# Interface substitutions in a minibinder against small ribosomal subunit protein bS6

The target is small ribosomal subunit protein bS6 from *Bifidobacterium longum*.

Target sequence: MMSAHKYELMFIADPELDERGLKKLTEQYLELVTKEGGSFDEPDYWGRRKLAYEIAGKTEGNYVVVKYTAEPATSDELDRVLNLNESVIRTKILRKG

Starting binder sequence: QRPMTRAEKEEQLAFLENMYGVWAAAQEAERKGLPEDNPNIKLSPETVEQILEMMARLRRELAQ

In silico complex, binder last:
């Protein structure tokens, strides 16, 4: 109980992923959360958007925001595996209060 | 663990500025009554504050 915390994942994915691929990638990663007893809200897919500021040589990206509840260790693992995926341009996980 | 490089700070700032910019444009369109084609562009007040605080910190570090 005291070990579970609320988090918000924000990430930008490769613009070449189509909507179906992005949802599949996102849901696959969120299985880490449910596998370890956490939960997540339905992801907010912002769509493919121009980047006002280029990141990693990309001028567009697919934006995703997901709220979830998990133990800190689960959240750390999610951050780690997302950063290894070549289709994930940048991530940030915020701990909520 | 290790301190971020200047390039890493610049990319993190760009990421946050991009997220905030998309959200802020959606808020402005809603305020003006313009059509919005994606109702999923949402950030809680707490998340907006966290983004603004992180951007302010990165800007200070990069100014040094």
């Amino acid at each position: 109980m005291m070990s579970a915390h609320k988090y918000e994942l924000m990430f930008i994915a490769d613009p070449e992923l189509d909507e179906r691929g992005l949802k599949k990638l996102t849901e696959q990663y969120l299985e880490l959360v449910t596998k370890e007893g956490g939960s997540f809200d339905e992801p907010d897919y912002w769509g493919r958007r121009k980047l006002a500021y280029e990141i990693a040589g990309k001028t567009e990206g697919n934006y995703v925001v997901v709220k979830y509840t998990a133990e800190p260790a689960t959240s750390d693992e999610l951050d780690r595996v997302l950063n290894l995926n070549e289709s994930v341009i940048r991530t940030k996980i915020l701990r909520k209060g | 663990q290790r301190p971020m490089t200047r390039a890493e700070k610049e990319e993190q700032l760009a990421f946050l500025e991009n997220m905030y910019g998309v959200w802020a444009a959606a808020q402005e369109a809603e305020r003006k009554g313009l059509p919005e084609d994606n109702p999923n562009i949402k950030l809680s007040p707490e998340t907006v504050e966290q983004i603004l605080e992180m951007m302010a910190r990165l800007r200070r570090e990069l100014a040094q």

All structures and binding effects described here are computed predictions, not measurements.

## The central patch and its margins

The first variant introduces Met19Trp and Thr47Trp into the starting binder, the initial template. Met19 rests against target Met10, Trp46 and Tyr63, while Thr47 hydrogen-bonds to target Glu8 and Lys96. In this variant, interaction with the target is predicted to be strongly disfavoured. No reliable bound arrangement emerges, so crowding by the two large indole rings is only a conjecture.

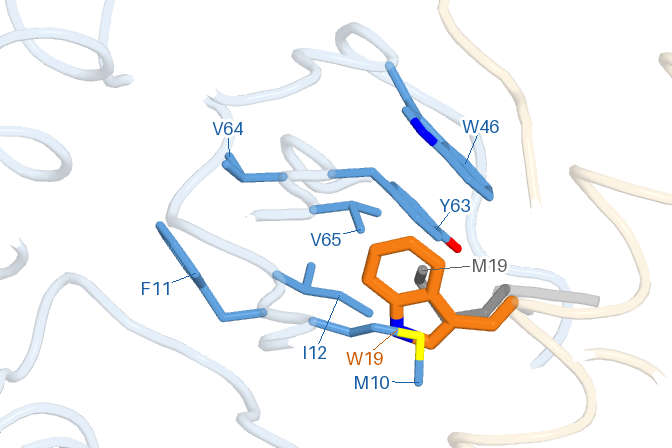
Met19Trp near target Met10, Trp46 and Tyr63, with the old side chain gray, the new one orange and target residues blue. Dashes in these pictures mark polar contacts in a single prediction; the text follows the consensus of the predictions, so the two can differ.

Ala14Val and Ser44Ala alter marginal contacts: Ala14 grazes target Tyr53, Glu54 and Ile55, and Ser44 grazes target Lys67 and Lys96. Versus the template, the pair is predicted to bind far worse. Val14 settles against Tyr53 and Ile55, but Ala44 only skims Lys67, and binder Glu46 loses its hold on target Lys96 and Gly97. A disturbed binder loop may outweigh the added packing.

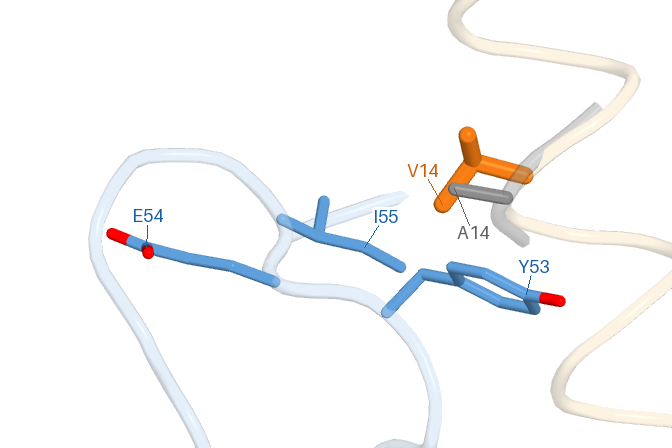
Ala14Val beside target Tyr53, Glu54 and Ile55.

Glu46Asp shortens a side chain in the binder's second helix that lies against target Lys96 and hydrogen-bonds to the Gly97 backbone. Predicted affinity is reduced. Asp46 forms a salt bridge with Lys96, but the Gly97 bond disappears, as does that between binder Gln50 and the target Arg95 backbone. Glutamate's reach appears more useful than the new ion pair.

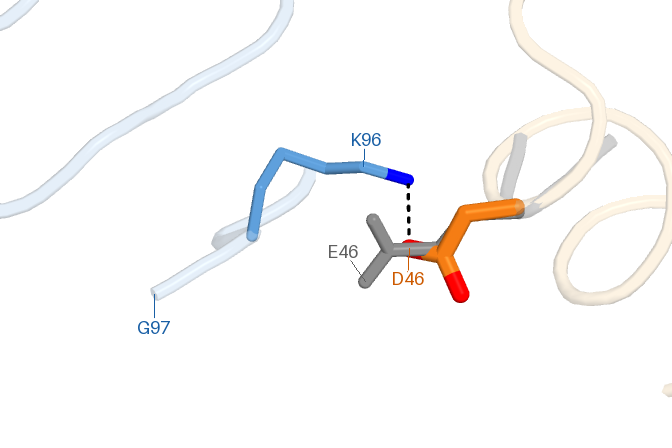
Glu46Asp beside target Lys96 and Gly97.

Phe15Leu is paired with Lys42Glu. Phe15, in the first helix, nestles among target Met10, Phe11, Ile12, Arg90, Thr91 and Lys92, and Lys42 forms a salt bridge with target Asp44. The pair is expected to impair binding severely. Leu15 no longer reaches Met10 or Phe11, and Glu42 gives up the bridge, merely brushing target Trp46. Either an underfilled hydrophobic site or the charge reversal could be responsible.

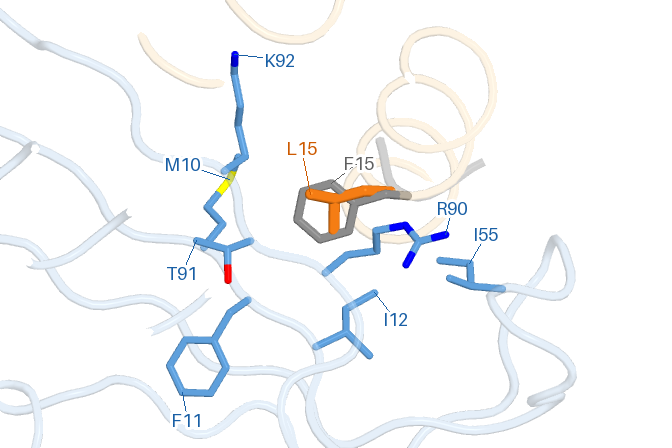
Phe15Leu among target Met10, Phe11, Ile12, Arg90 and Lys92.

Phe15Met and Met19Ile change that same phenylalanine and the neighbouring methionine, which covers target Met10, Trp46 and Tyr63. After these substitutions, the computed affinity is lower. Ile19 keeps those partners, but Met15 misses target Phe11, and binder Ile51 parts from Met10. Both replacements are hydrophobic, which suggests that shape also matters here.

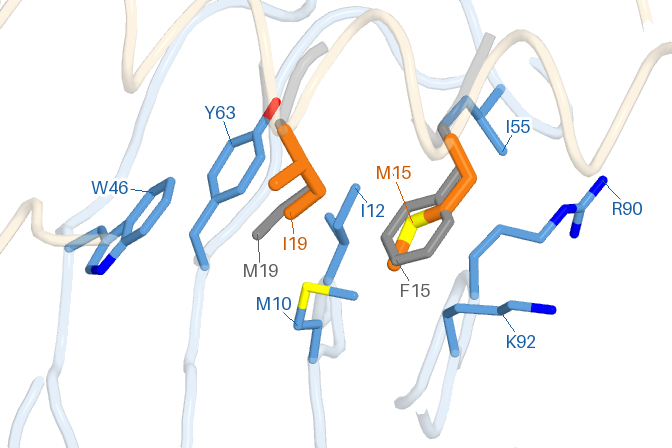
Phe15Met and Met19Ile with target Met10, Ile12, Trp46, Tyr63 and Arg90.

## The surface around target Trp46

Ile41Met replaces a loop residue that leans on target Trp46. This substitution in the binder weakens predicted binding. Met41 retains Trp46 and adds target Arg49, while binder Asn38 loses its hydrogen bond to the Trp46 backbone. With further gains and losses elsewhere, the contacts offer no clear explanation.

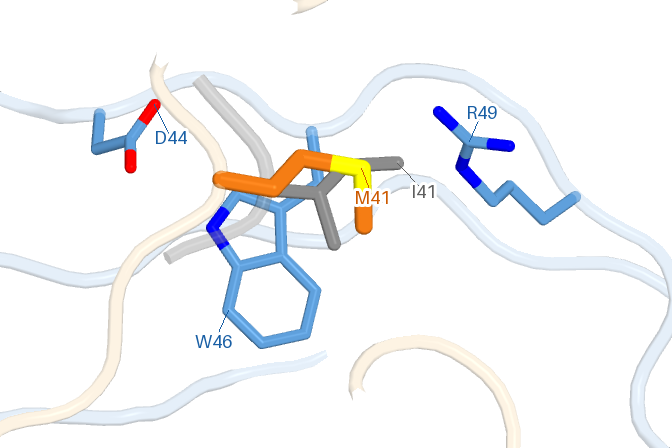
Ile41Met near target Asp44, Trp46 and Arg49.

Met19Tyr and Leu43Ile change two residues that meet target Trp46, with Met19 also touching Met10 and Tyr63. Under this pair, the modelled interaction is strongly disfavoured. Both retain their partners and Tyr19 adds target Val65, yet binder Asn18 separates from Tyr63 and binder Phe15 from target Thr91. The rigid ring may displace the first helix, although Ile43 could also contribute.

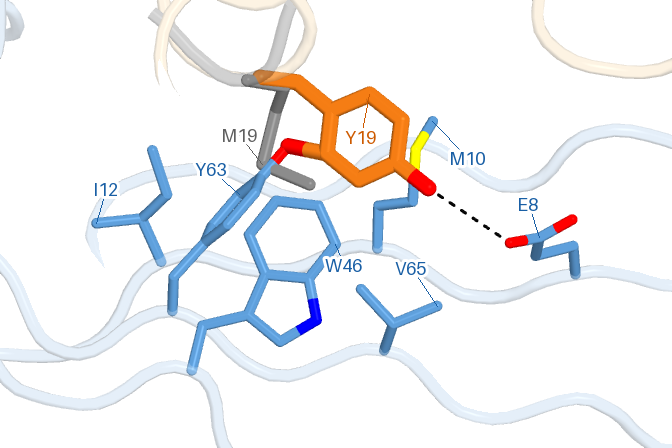
Met19Tyr among target Met10, Trp46, Tyr63 and Val65.

Met19Ala trims the same methionine, while Ile41Arg puts a positive charge on the loop contact with target Trp46. Versus the template, this variant is expected to bind much worse. Ala19 touches only Trp46. Arg41 stays on that ring but approaches target Arg49, whose salt bridge with binder Asp37 is lost. A cavity and charge repulsion are both plausible causes.

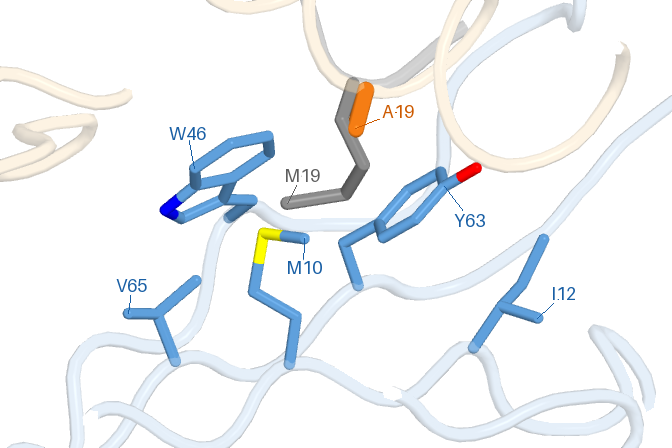
Met19Ala facing target Met10, Trp46 and Tyr63.

## The target's Tyr53 loop and adjoining strands

Glu17Phe and Asn18Ile are adjacent in the first helix. Glu17 lies against target Tyr53, while Asn18 contacts target Leu51, Tyr53 and Tyr63 and hydrogen-bonds to the backbone of Ala52 and Tyr53. Predicted affinity is greatly reduced. Phe17 finds no lasting partner, and Ile18 contacts only Ala52 and Tyr63. An isoleucine side chain cannot replace the amide's hydrogen bonds, which may explain much of the loss, though neither substitution is tested alone.

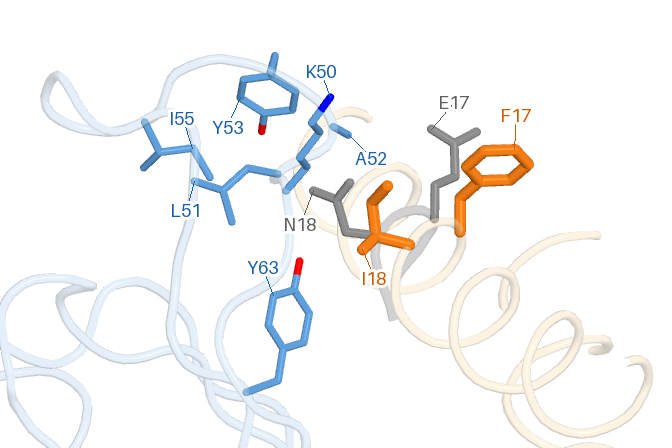
Asn18Ile and Glu17Phe beside target Leu51, Ala52, Tyr53 and Tyr63.

Ala14His enlarges the binder residue that only grazes target Tyr53, Glu54 and Ile55. The substitution is predicted to improve binding, and this variant becomes the template. His14 lies against Tyr53 and hydrogen-bonds to the Glu54 backbone. Binder Phe15 also gains target Ile55, and the backbone of binder Ser44 bonds to target Glu8. Imidazole probably suits this loop because it offers both a flat packing surface and a polar nitrogen.

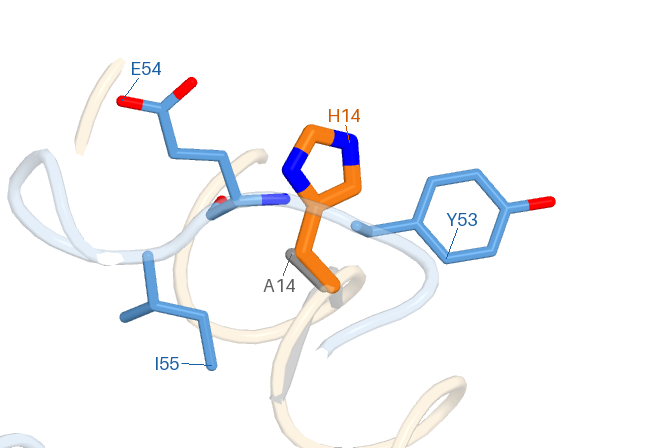
Ala14His beside target Tyr53, Glu54 and Ile55.

On the His14 template, Val22Phe enlarges a first-helix contact with target Trp46, Arg49 and Tyr63. After this substitution, the computed affinity is about the same, and the template keeps valine. Phe22 adds target Leu51, but binder Glu11 loses its salt bridge with target Arg90, and binder Phe15 leaves target Ile55. The gains and losses seem to cancel.

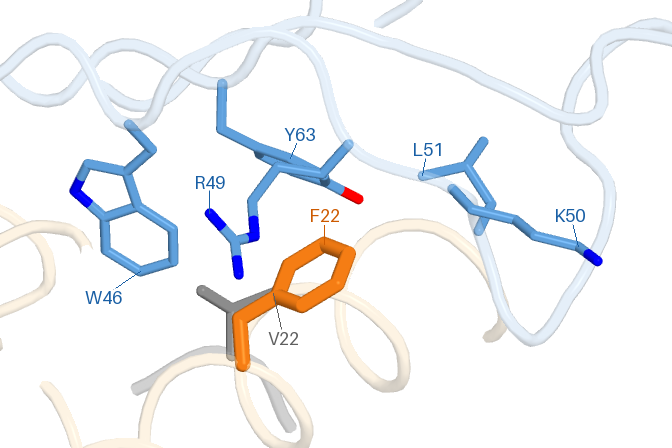
Val22Phe among target Trp46, Arg49, Leu51 and Tyr63.

Leu43Trp alters a loop residue that, in this template, touches target Met10, Trp46 and Val65. Placing tryptophan here in the binder weakens modelled binding. Trp43 keeps Met10 and Trp46 but loses Val65, and neighbouring binder Ser44 loses its hydrogen bonds to target Glu8. The indole may be too bulky for the loop to sit as before.

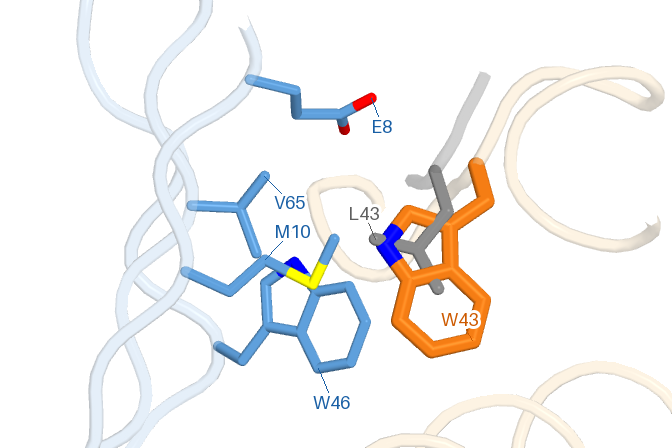
Leu43Trp near target Glu8, Met10, Trp46 and Val65.

## The first helix, from target Arg90 to Arg49

Glu8Asp and Glu17Ala shorten two binder glutamates, the first without a stable target contact and the second resting on target Tyr53. In this variant, interaction is predicted to be favoured, and both substitutions join His14 in the template. The Asp8 backbone hydrogen-bonds to target Arg90, and Ala17 still meets Tyr53. The new bond or alanine's preference for helices could help, but their contributions cannot be separated.

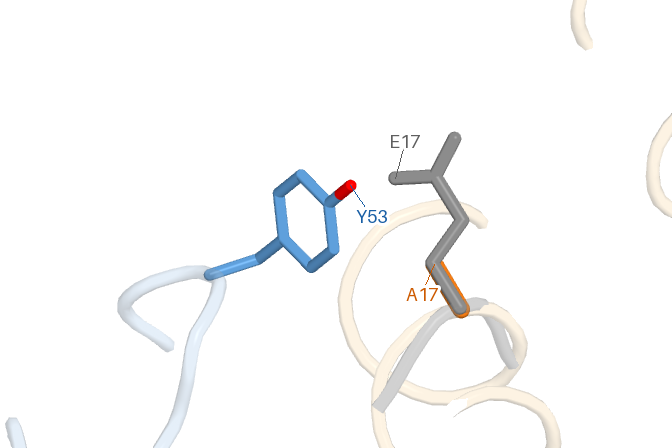
Glu17Ala beside target Tyr53.

His14Phe and Asn40Phe replace two polar residues. His14 engages target Tyr53 and the Glu54 backbone, while Asn40 touches target Asp44 and bonds through its own backbone to target Trp46. Versus the template, the pair is computed to bind far worse. Phe14 retains Tyr53 without the hydrogen bond, and Phe40 scarcely reaches Asp44. Nonpolar rings appear to be poor replacements at one or both sites.

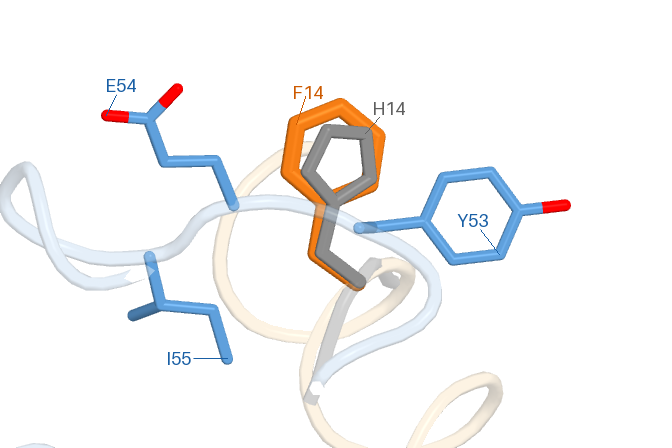
His14Phe beside target Tyr53, Glu54 and Ile55.

Gln12Ser shortens a residue that skims target Arg90 and Lys92, and Ala17Thr adds a branch to the contact with target Tyr53. Expected affinity is sharply reduced. Ser12 still skims Arg90 and Thr17 still meets Tyr53, but binder His14 loses its bond to target Glu54, and binder Met19 loses target Ile12. Serine and threonine favour helices less than the residues they replace, so the cost may lie in helix geometry.

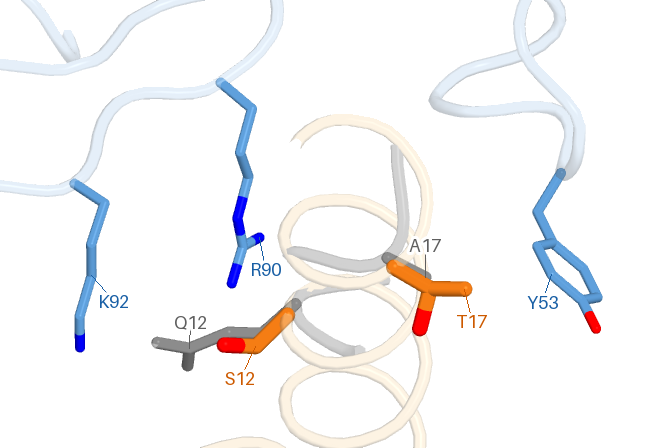
Ala17Thr and Gln12Ser with target Tyr53, Arg90 and Lys92.

Glu11Arg reverses the charge of a binder residue that touches target Ile55 and forms a salt bridge with target Arg90. The substitution is predicted to impair binding. Arg11 remains against Arg90, now with like charges together, and the hydrogen bonds from binder Asp8 and His14 disappear. Repulsion plausibly shifts this end of the helix.

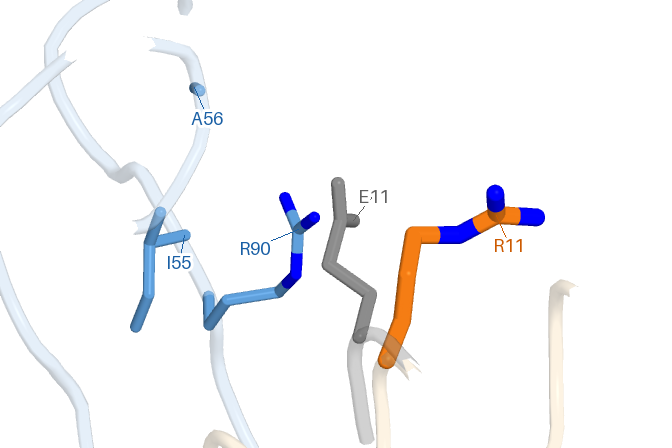
Glu11Arg near target Ile55, Ala56 and Arg90.

Val22Tyr places a phenol where valine meets target Trp46, Arg49 and Tyr63. After this substitution, the modelled affinity is much lower. Tyr22 keeps Trp46 and Arg49 and hydrogen-bonds to the backbone of target Lys50, but leaves Tyr63. The salt bridge from binder Glu11 also breaks, although it did so with the tolerated phenylalanine too. The hydroxyl, perhaps by drawing the ring off Tyr63, is therefore a likelier cause than ring size.

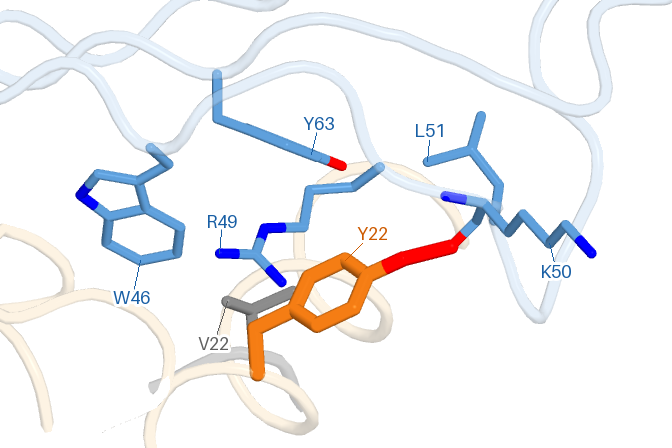
Val22Tyr among target Trp46, Arg49, Lys50 and Tyr63.

## The interface as a whole

The best design overall carries Glu8Asp, Ala14His and Glu17Ala. It is predicted to bind better than the starting binder, with a confidently modelled interface.

Final binder sequence: QRPMTRADKEEQLHFLANMYGVWAAAQEAERKGLPEDNPNIKLSPETVEQILEMMARLRRELAQ

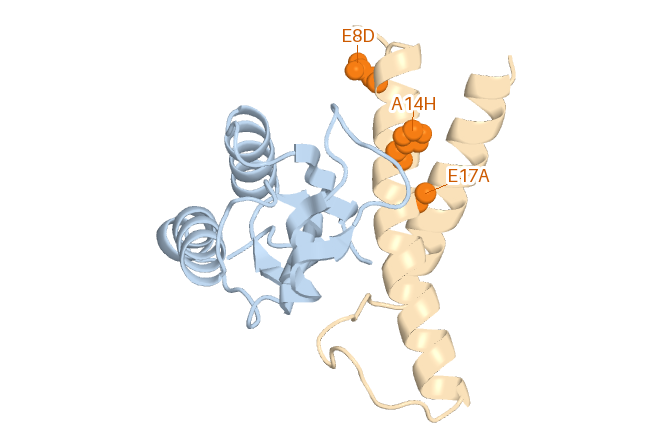
The final complex, with the target pale blue, the binder pale orange and the side chains that differ from the start as orange spheres.

The predictions favour a closely fitted hydrophobic centre. Binder Phe15 supplies an aromatic ring between target Met10, Ile12 and the Arg90 to Lys92 strand, and flexible Met19 spans target Met10, Trp46 and Tyr63. Aliphatic Val22, Ile41 and Leu43 surround target Trp46, with phenylalanine tolerated at position 22. Every variant altering position 15 or 19 fares worse, although each contains a second substitution.

Around this centre, the predictions favour polar binder side chains that reach the target backbone: histidine at 14 and asparagine at 18 for the Tyr53 loop, and glutamate at 46 for Gly97. They also favour an acidic residue at 11 opposite target Arg90, and Asp8 together with a small, helix-forming Ala17.

Single substitutions argue against arginine at binder position 11, tyrosine at 22, methionine at 41, tryptophan at 43 and aspartate at 46. Paired substitutions suggest also avoiding weak helix formers in the first helix and nonpolar replacements for hydrogen-bonding residues. Added contacts seem to improve predicted binding only when the existing fit is preserved.